Questions about a minibinder for biotin--[acetyl-CoA-carboxylase] ligase

A tyrosine stands out on a helix of the target, biotin--[acetyl-CoA-carboxylase] ligase from Pasteurellaceae, near the exposed edge of a β-strand. An 88-residue minibinder lays its first helix against the target helix and its fourth strand along that edge. All structures and binding outcomes here are computed, and none has been measured.

Target: MGIFRRISFERTFNPTVSLNGLSSVLGLATAEVLNEMGAEVKLKWPNDLLLFGRKLAGILVEIVNAKNGLLNFIVGIGINLSLPQENKIDQPWAELLETLPEIDRNDLAIQLVKKWYQYLTIFEQQGMHAFFQRWIKLDYFFGQEVNIISEKEIVCGIEQGIDEEGYLLVALNNGVLRKFNGGEVSLRKKE

Starting binder: MKKIVLDDENMEEAFLQGFLMALEGLFEIADERLAETGEDVAVSQDVEVINSKGKTRYPKVDLQLIVDPKSSGEDLNVDIRIKLTELN

Structure prediction before any mutation:
Amino acid sequence: MGIFRRISFERTFNPTVSLNGLSSVLGLATAEVLNEMGAEVKLKWPNDLLLFGRKLAGILVEIVNAKNGLLNFIVGIGINLSLPQENKIDQPWAELLETLPEIDRNDLAIQLVKKWYQYLTIFEQQGMHAFFQRWIKLDYFFGQEVNIISEKEIVCGIEQGIDEEGYLLVALNNGVLRKFNGGEVSLRKKE
Amino acid sequence: MKKIVLDDENMEEAFLQGFLMALEGLFEIADERLAETGEDVAVSQDVEVINSKGKTRYPKVDLQLIVDPKSSGEDLNVDIRIKLTELN
Repeated sequence: MGIFRRISFERTFNPTVSLNGLSSVLGLATAEVLNEMGAEVKLKWPNDLLLFGRKLAGILVEIVNAKNGLLNFIVGIGINLSLPQENKIDQPWAELLETLPEIDRNDLAIQLVKKWYQYLTIFEQQGMHAFFQRWIKLDYFFGQEVNIISEKEIVCGIEQGIDEEGYLLVALNNGVLRKFNGGEVSLRKKE
Repeated sequence: MKKIVLDDENMEEAFLQGFLMALEGLFEIADERLAETGEDVAVSQDVEVINSKGKTRYPKVDLQLIVDPKSSGEDLNVDIRIKLTELN
């Protein structure tokens, strides 16, 4: 059983399609495949998959200039499968074999690519709207106090999931609901 | 170029099935070569899926698979690259 260093999918969309929420949709698709196999994967906005509260996998999106005006992008995933036993003490990450010790690498890859293709096809037409409620059901931090950290500030509040476009919603102490996009901030559990 | 012909009324499902069959086949080739040589395996396949009822209208699929045997045992590193090129 090996570590998936990278599964990448290069796809072209109409140039008017917003890619906001794309990594979250692929995170959802990945979590659903793994959970159908018996894992207990949760999601951390915008692009992390967690197992037992520790990072299992991450999704990356790279935009490439499109020919003839089409939007071209590459989506990749790295999944922690197993680490040498001597490196596991006090590790901040999870390993897939903790819950799926008999997983077939090739079958997992086929199921991921299948689900990714299907969800990307829907995402092109409907965006995050088709997915955000299911994403929230797997949101590890939903209803928890979090810090949202940027270069300029730390915002503290209660994580309220994502909106229909994939922006993170955080309820502040003064009752204001604030939105964040994933490119400029980090989410941390409040100490 | 590998051509896969499917007789299916649903063109999207036929494309997906053919595309996934090609990827499964590529894994089989990579695993066989890895077992034979014990060295890094890089395989690729250009794929055209054809519906028997009509002309080829599906995206062209370029598949690349790299398997690194040096992490065999506890860990195997796999790079999978899938490129879909839309046809006009």

Each candidate mutates the parent sequence, the best binder so far, and is compared with it.

1. Suppose I82V were present. Would the binder become a poorer one? Prediction: Yes, poorer. Binder Ile82, in the fourth strand, makes backbone hydrogen bonds with target Ser8 and Glu10 and rests against Phe9 and Val113. Valine keeps only the Glu10 pairing, so it is probably too short to fill this space.

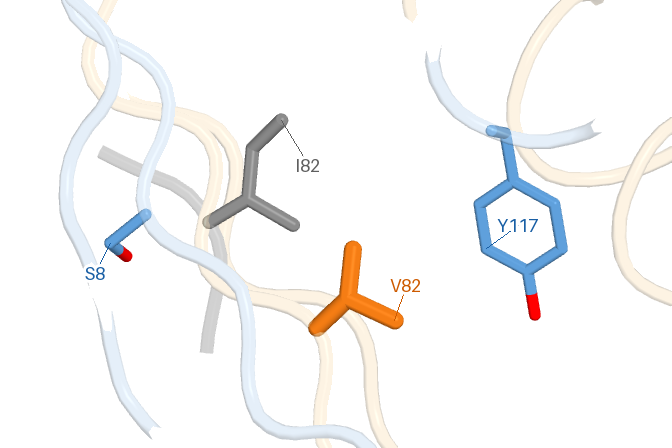
I82V near target Ser8 and Tyr117, with the old binder laid onto the new pose; the old side chain is gray, the new one orange and target residues blue. Only one of the repeated predictions is pictured each time, with dashes for its possible hydrogen bonds; the discussion ignores those that don't recur across predictions.

2. What do D79E and L84Y together do to affinity? Prediction: They reduce it. On the same strand, Glu79 forms a salt bridge with target Arg6, which Asp79 only grazes. However, Tyr84 loses leucine's contacts with target Phe9 and Tyr117 and its backbone pairing with Glu10. Binder Asp31 also loses its salt bridge to target Arg105. The losses seem to outweigh the gain, though neither mutation is tested alone.

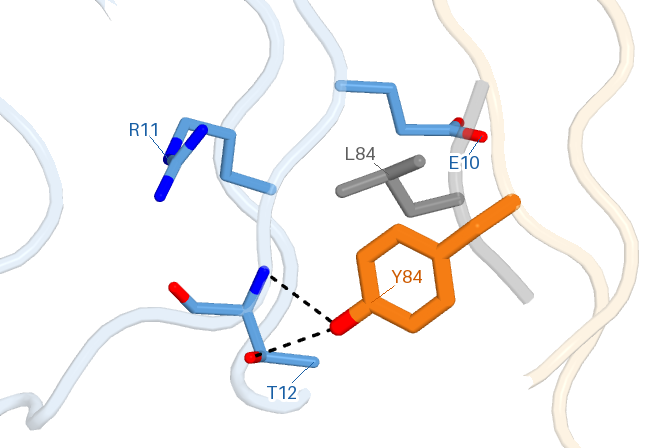
L84Y near target Glu10, Arg11 and Thr12, with the old binder laid onto the new pose.

3. If L23P and F27V were adopted, would they be worth keeping? Prediction: No, binding declines sharply. In the parent's helix, Leu23 touches target Ile110 and Val113, while Phe27 covers Asn106, Ala109 and Ile110. The candidate cannot be placed reliably. Proline tends to break helices and valine covers less surface, so either could be responsible.

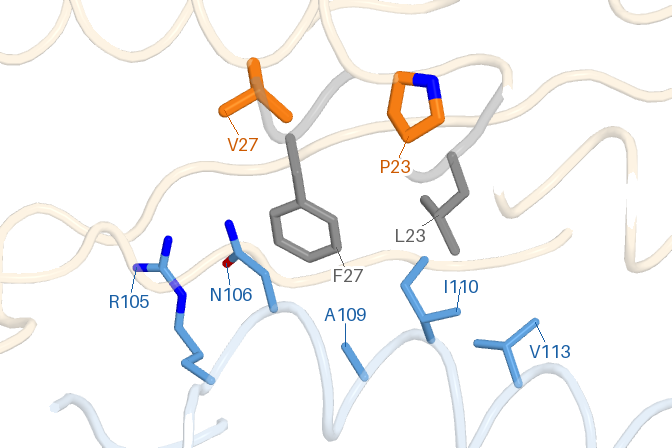
L23P and F27V laid onto the earlier pose, near target Asn106, Ala109, Ile110 and Val113.

4. Suppose the binder carried E12D and L16R. Would it bind less well? Prediction: Yes, much less well. In the binder helix, Glu12 only brushes target Tyr117, but Leu16 lies against Lys114, Tyr117 and Gln118. No dependable binding arrangement emerges. Arginine may be repelled by Lys114, though a contribution from Asp12 cannot be excluded.

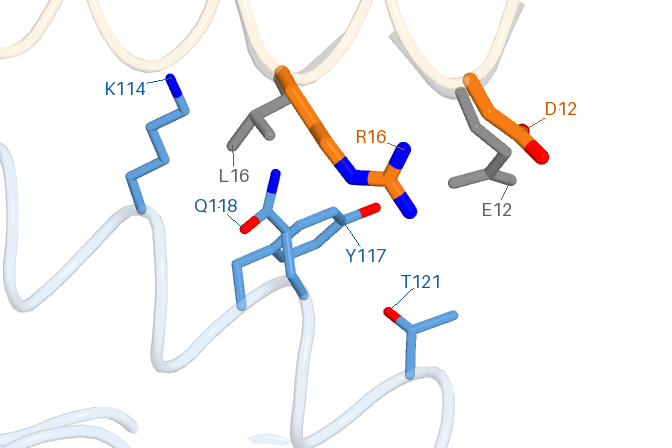
E12D and L16R laid onto the earlier pose, near target Lys114, Tyr117 and Gln118.

5. Please excuse the basic question, but what does I80E do to affinity? Prediction: It greatly reduces it. Binder Ile80 pairs its backbone with target Arg6 and Ser8 and sets its side chain against Ile7. With glutamate, the binder sits differently and this position holds no lasting contact. The cost of burying a charge is the likely reason.

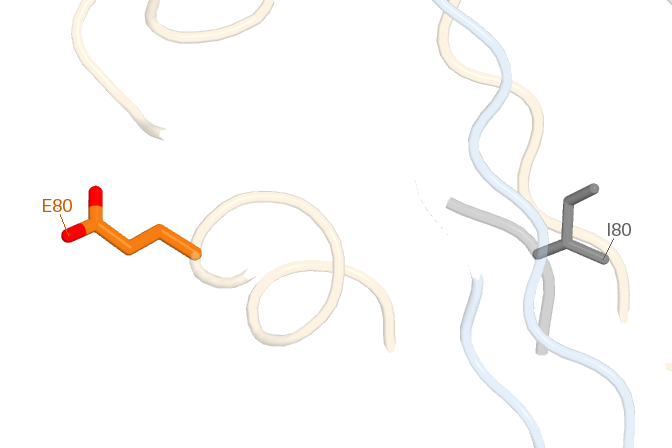
I80E, with the old binder laid onto the new pose and no target residue close enough to draw.

6. Would L23E be worth adopting? Prediction: No, binding falls steeply. The binder's position on the target becomes uncertain once Leu23 no longer meets target Ile110 and Val113. Glutamate suits helices, so the trouble is probably its charge facing these nonpolar side chains.

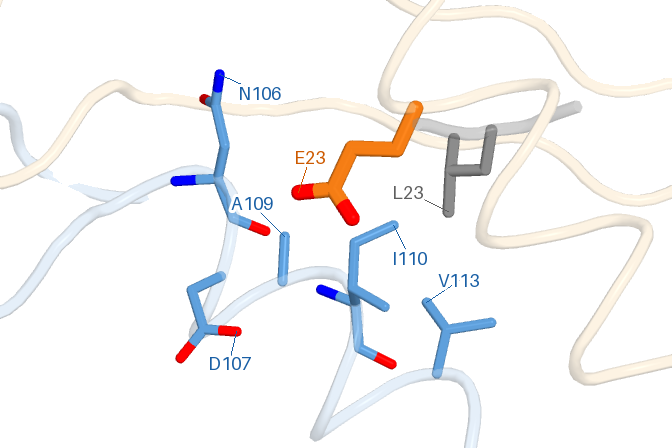
L23E laid onto the earlier pose, near target Ala109, Ile110 and Val113.

7. Suppose I80L were present. Would binding suffer? Prediction: No, it improves. Leucine retains the backbone pairing with target Arg6 and Ser8 and the contact with Ile7. An additional hydrogen bond to Ser8 goes, as does binder Leu20's contact with target Val113. The nonpolar character is preserved, but the contacts do not explain the gain. This candidate becomes the parent sequence.

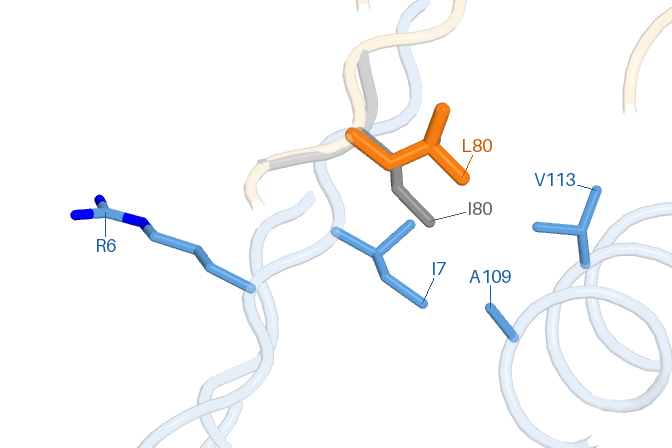
I80L near target Arg6, Ile7, Ala109 and Val113.

8. How does L84S affect affinity? Prediction: It lowers it. Binder Leu84 touches target Phe9, Arg11 and Tyr117 and pairs with the Glu10 backbone. Serine only skims Glu10, the binder shifts, and its Lys83 loses touch with Glu10. Since tyrosine also loses the aromatic contacts, leucine's shape and nonpolar character both seem useful here.

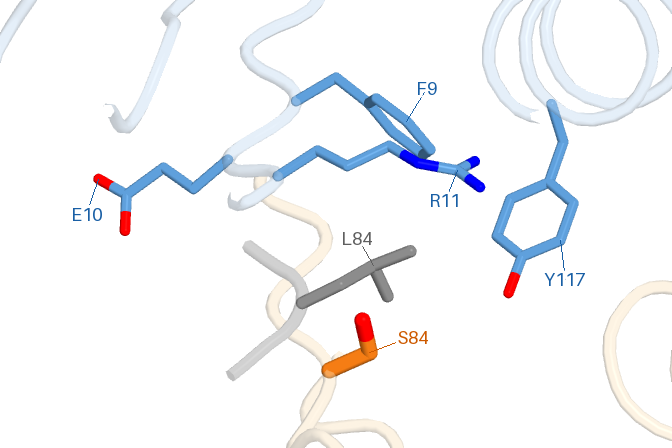
L84S near target Phe9, Glu10, Arg11 and Tyr117.

9. If L20F were adopted, would it be worth keeping? Prediction: No, binding declines greatly. In the binder helix, Leu20 touches target Lys114, and phenylalanine reaches Val113 as well. Yet binder Leu16 loses target Gln118, and binder Phe19 loses Tyr117. The larger ring may keep its neighbours from settling against the target.

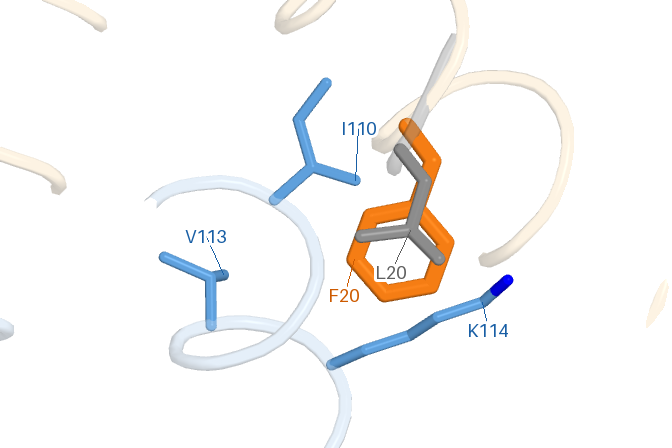
L20F near target Ile110, Val113 and Lys114.

10. Suppose L80R were introduced. Would the binder be poorer? Prediction: Yes, far poorer. Binder Leu80 nestles against target Ile7 within the paired strands, whereas the arginine candidate has no trustworthy placement. Both charges now fare badly here, which suggests a need for a nonpolar side chain.

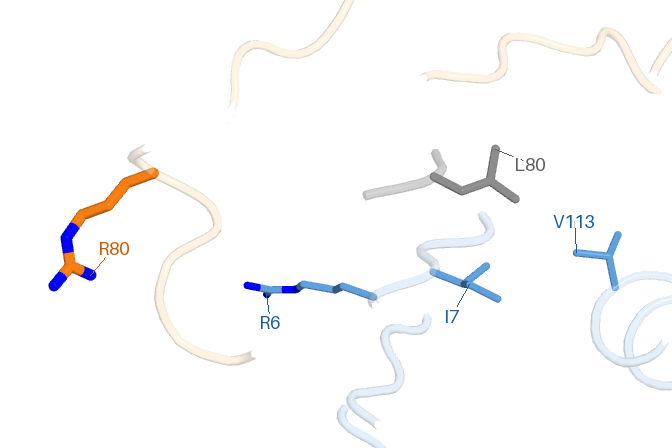
L80R laid onto the earlier pose, near target Arg6, Ile7 and Val113.

11. What does D79Q do to affinity? Prediction: It leaves it about the same. Aspartate and glutamine at this strand position both make only glancing contact with target Arg6, so the charge apparently contributes little in this parent. Asp79 stays.

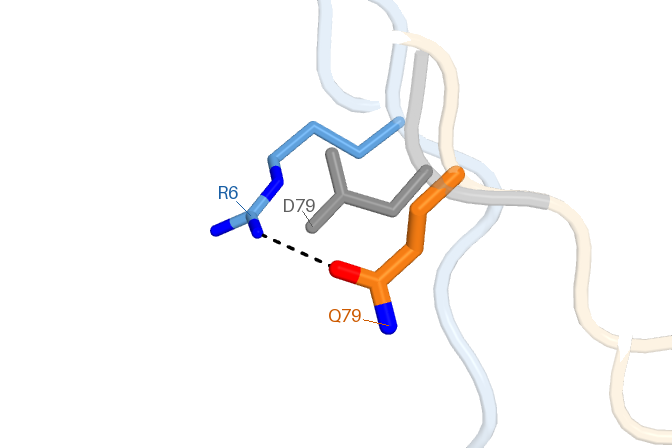
D79Q near target Arg6.

12. Is L16T worth keeping for binding? Prediction: No, binding declines. Binder Leu16 lies against target Tyr117 and Gln118, while threonine touches Ile110 and hydrogen-bonds to Lys114 as the binder shifts. Binder Glu12 gains a salt bridge to Lys114, but Phe15 and Phe19 both leave target Tyr117. The new contacts seem not to repay uncovering the tyrosine.

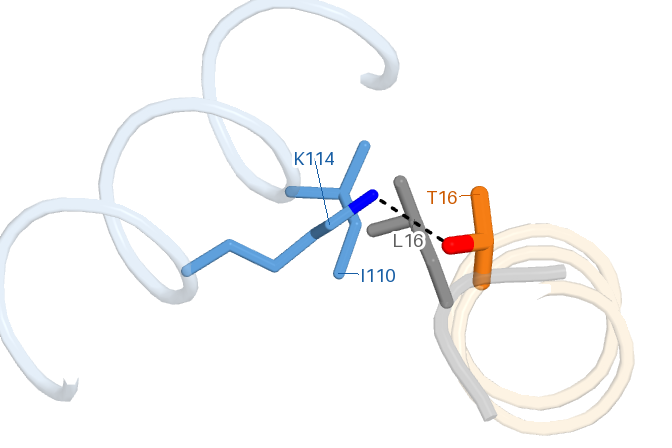
L16T near target Ile110 and Lys114, with the old binder laid onto the new pose.

13. Suppose L80I and K83R were both present. Would binding weaken? Prediction: No, it becomes much stronger. Binder Ile80 keeps the strand pairing and touches target Phe4 and Arg105 as well as Ile7. Arg83, like lysine, rests against target Glu10. Binder Glu12 gains a hydrogen bond to target Tyr117 and binder Asp68 a salt bridge to Arg5, though some contacts with Val113 and Tyr117 go. Because Ile80 restores the starting residue, K83R is the only difference from the start and so accounts for the predicted gain over it. Its own contact does not explain why. This candidate becomes the parent sequence.

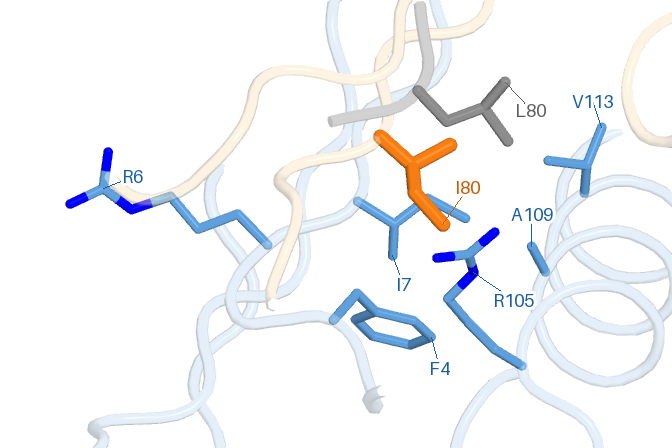
L80I near target Phe4, Arg6, Ile7 and Arg105.

14. What do L16E and E24Q do to affinity? Prediction: They leave it roughly unchanged. In the binder helix, Glu16 keeps leucine's contacts with target Tyr117 and Gln118 and adds a hydrogen bond to Gln118. Gln24 touches target Ile110 as glutamate does. At least in this pairing, position 16 accepts a polar residue, perhaps because glutamate reaches the same neighbours without bringing positive charge near target Lys114. The parent sequence stays.

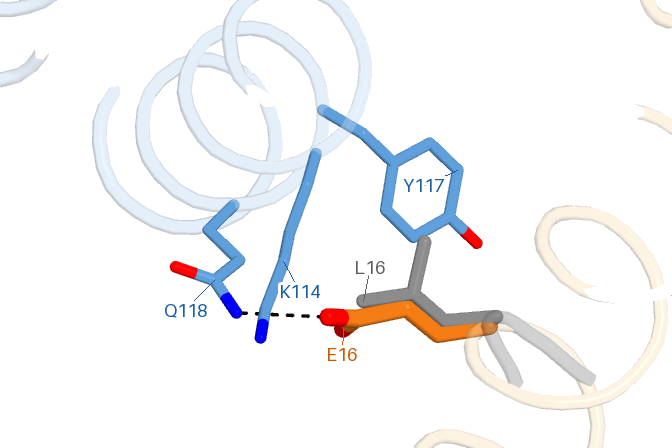
L16E near target Lys114, Tyr117 and Gln118.

15. If L76K and R83W were adopted, would they be worth keeping? Prediction: Not especially; binding barely changes. Binder loop position 76 hardly reaches target Gly2 with either residue. Trp83 keeps arginine's contact with target Glu10 and adds a hydrogen bond, suggesting that positive charge is not essential there. Neither mutation is carried forward.

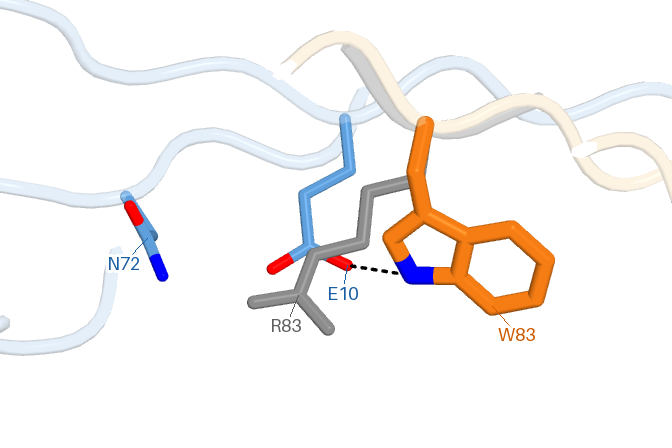
R83W near target Glu10 and Asn72.

16. Suppose D31M and I80Q were present. Would the binder be poorer? Prediction: Yes, much poorer. In the parent's helix, Asp31 forms a salt bridge with target Arg105 and a hydrogen bond with Asn106, while Ile80 sits against Phe4, Ile7 and Arg105. No convincing complex emerges. Methionine cannot make the salt bridge and glutamine puts a polar group in a largely nonpolar spot, but their effects cannot be separated.

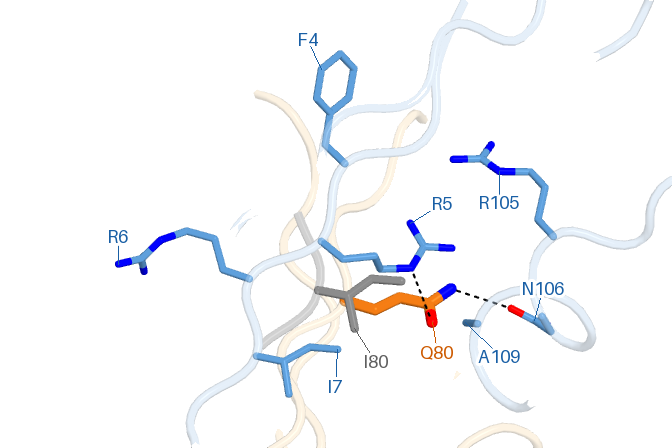
I80Q near target Phe4, Ile7 and Arg105.

The best design is candidate 13, the starting binder with K83R. It is predicted to bind far better than the start, and its interface is modelled with confidence.

Final binder: MKKIVLDDENMEEAFLQGFLMALEGLFEIADERLAETGEDVAVSQDVEVINSKGKTRYPKVDLQLIVDPKSSGEDLNVDIRIRLTELN

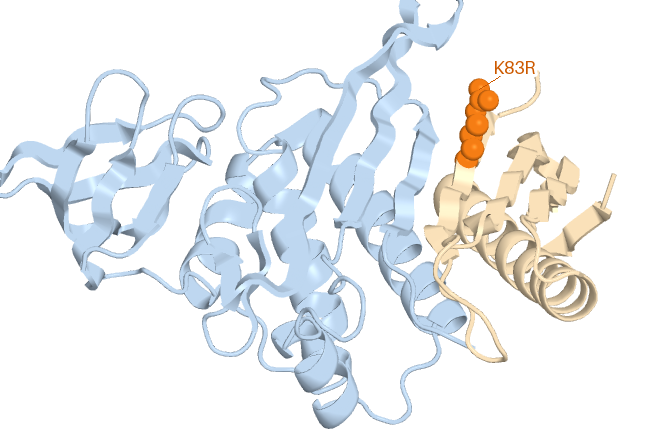
The final complex, with the target pale blue, the binder pale orange and the side chain that differs from the start as orange spheres.

What does this target want from a binder? The predictions favor a strand that pairs with the backbone of target Arg6, Ser8 and Glu10 through binder positions 80, 82 and 84. They favor isoleucine or leucine at 80, isoleucine over valine at 82, and leucine at 84, facing target Ile7, Phe9 and Tyr117. At 83, arginine is preferred to lysine, and tryptophan may also serve.

On the binder helix, they favor leucine at 20 and 23 and a residue at 16 that stays against target Tyr117 and Gln118, such as leucine or perhaps glutamate. The best model also keeps binder Phe15 against target Tyr117, Phe19 against Phe9 and Val113, Phe27 against Ile110, and Asp31 paired with Arg105, though none is tested alone. The predictions argue against charge at 80, glutamate at 23, phenylalanine at 20, and small polar residues at 16 or 84.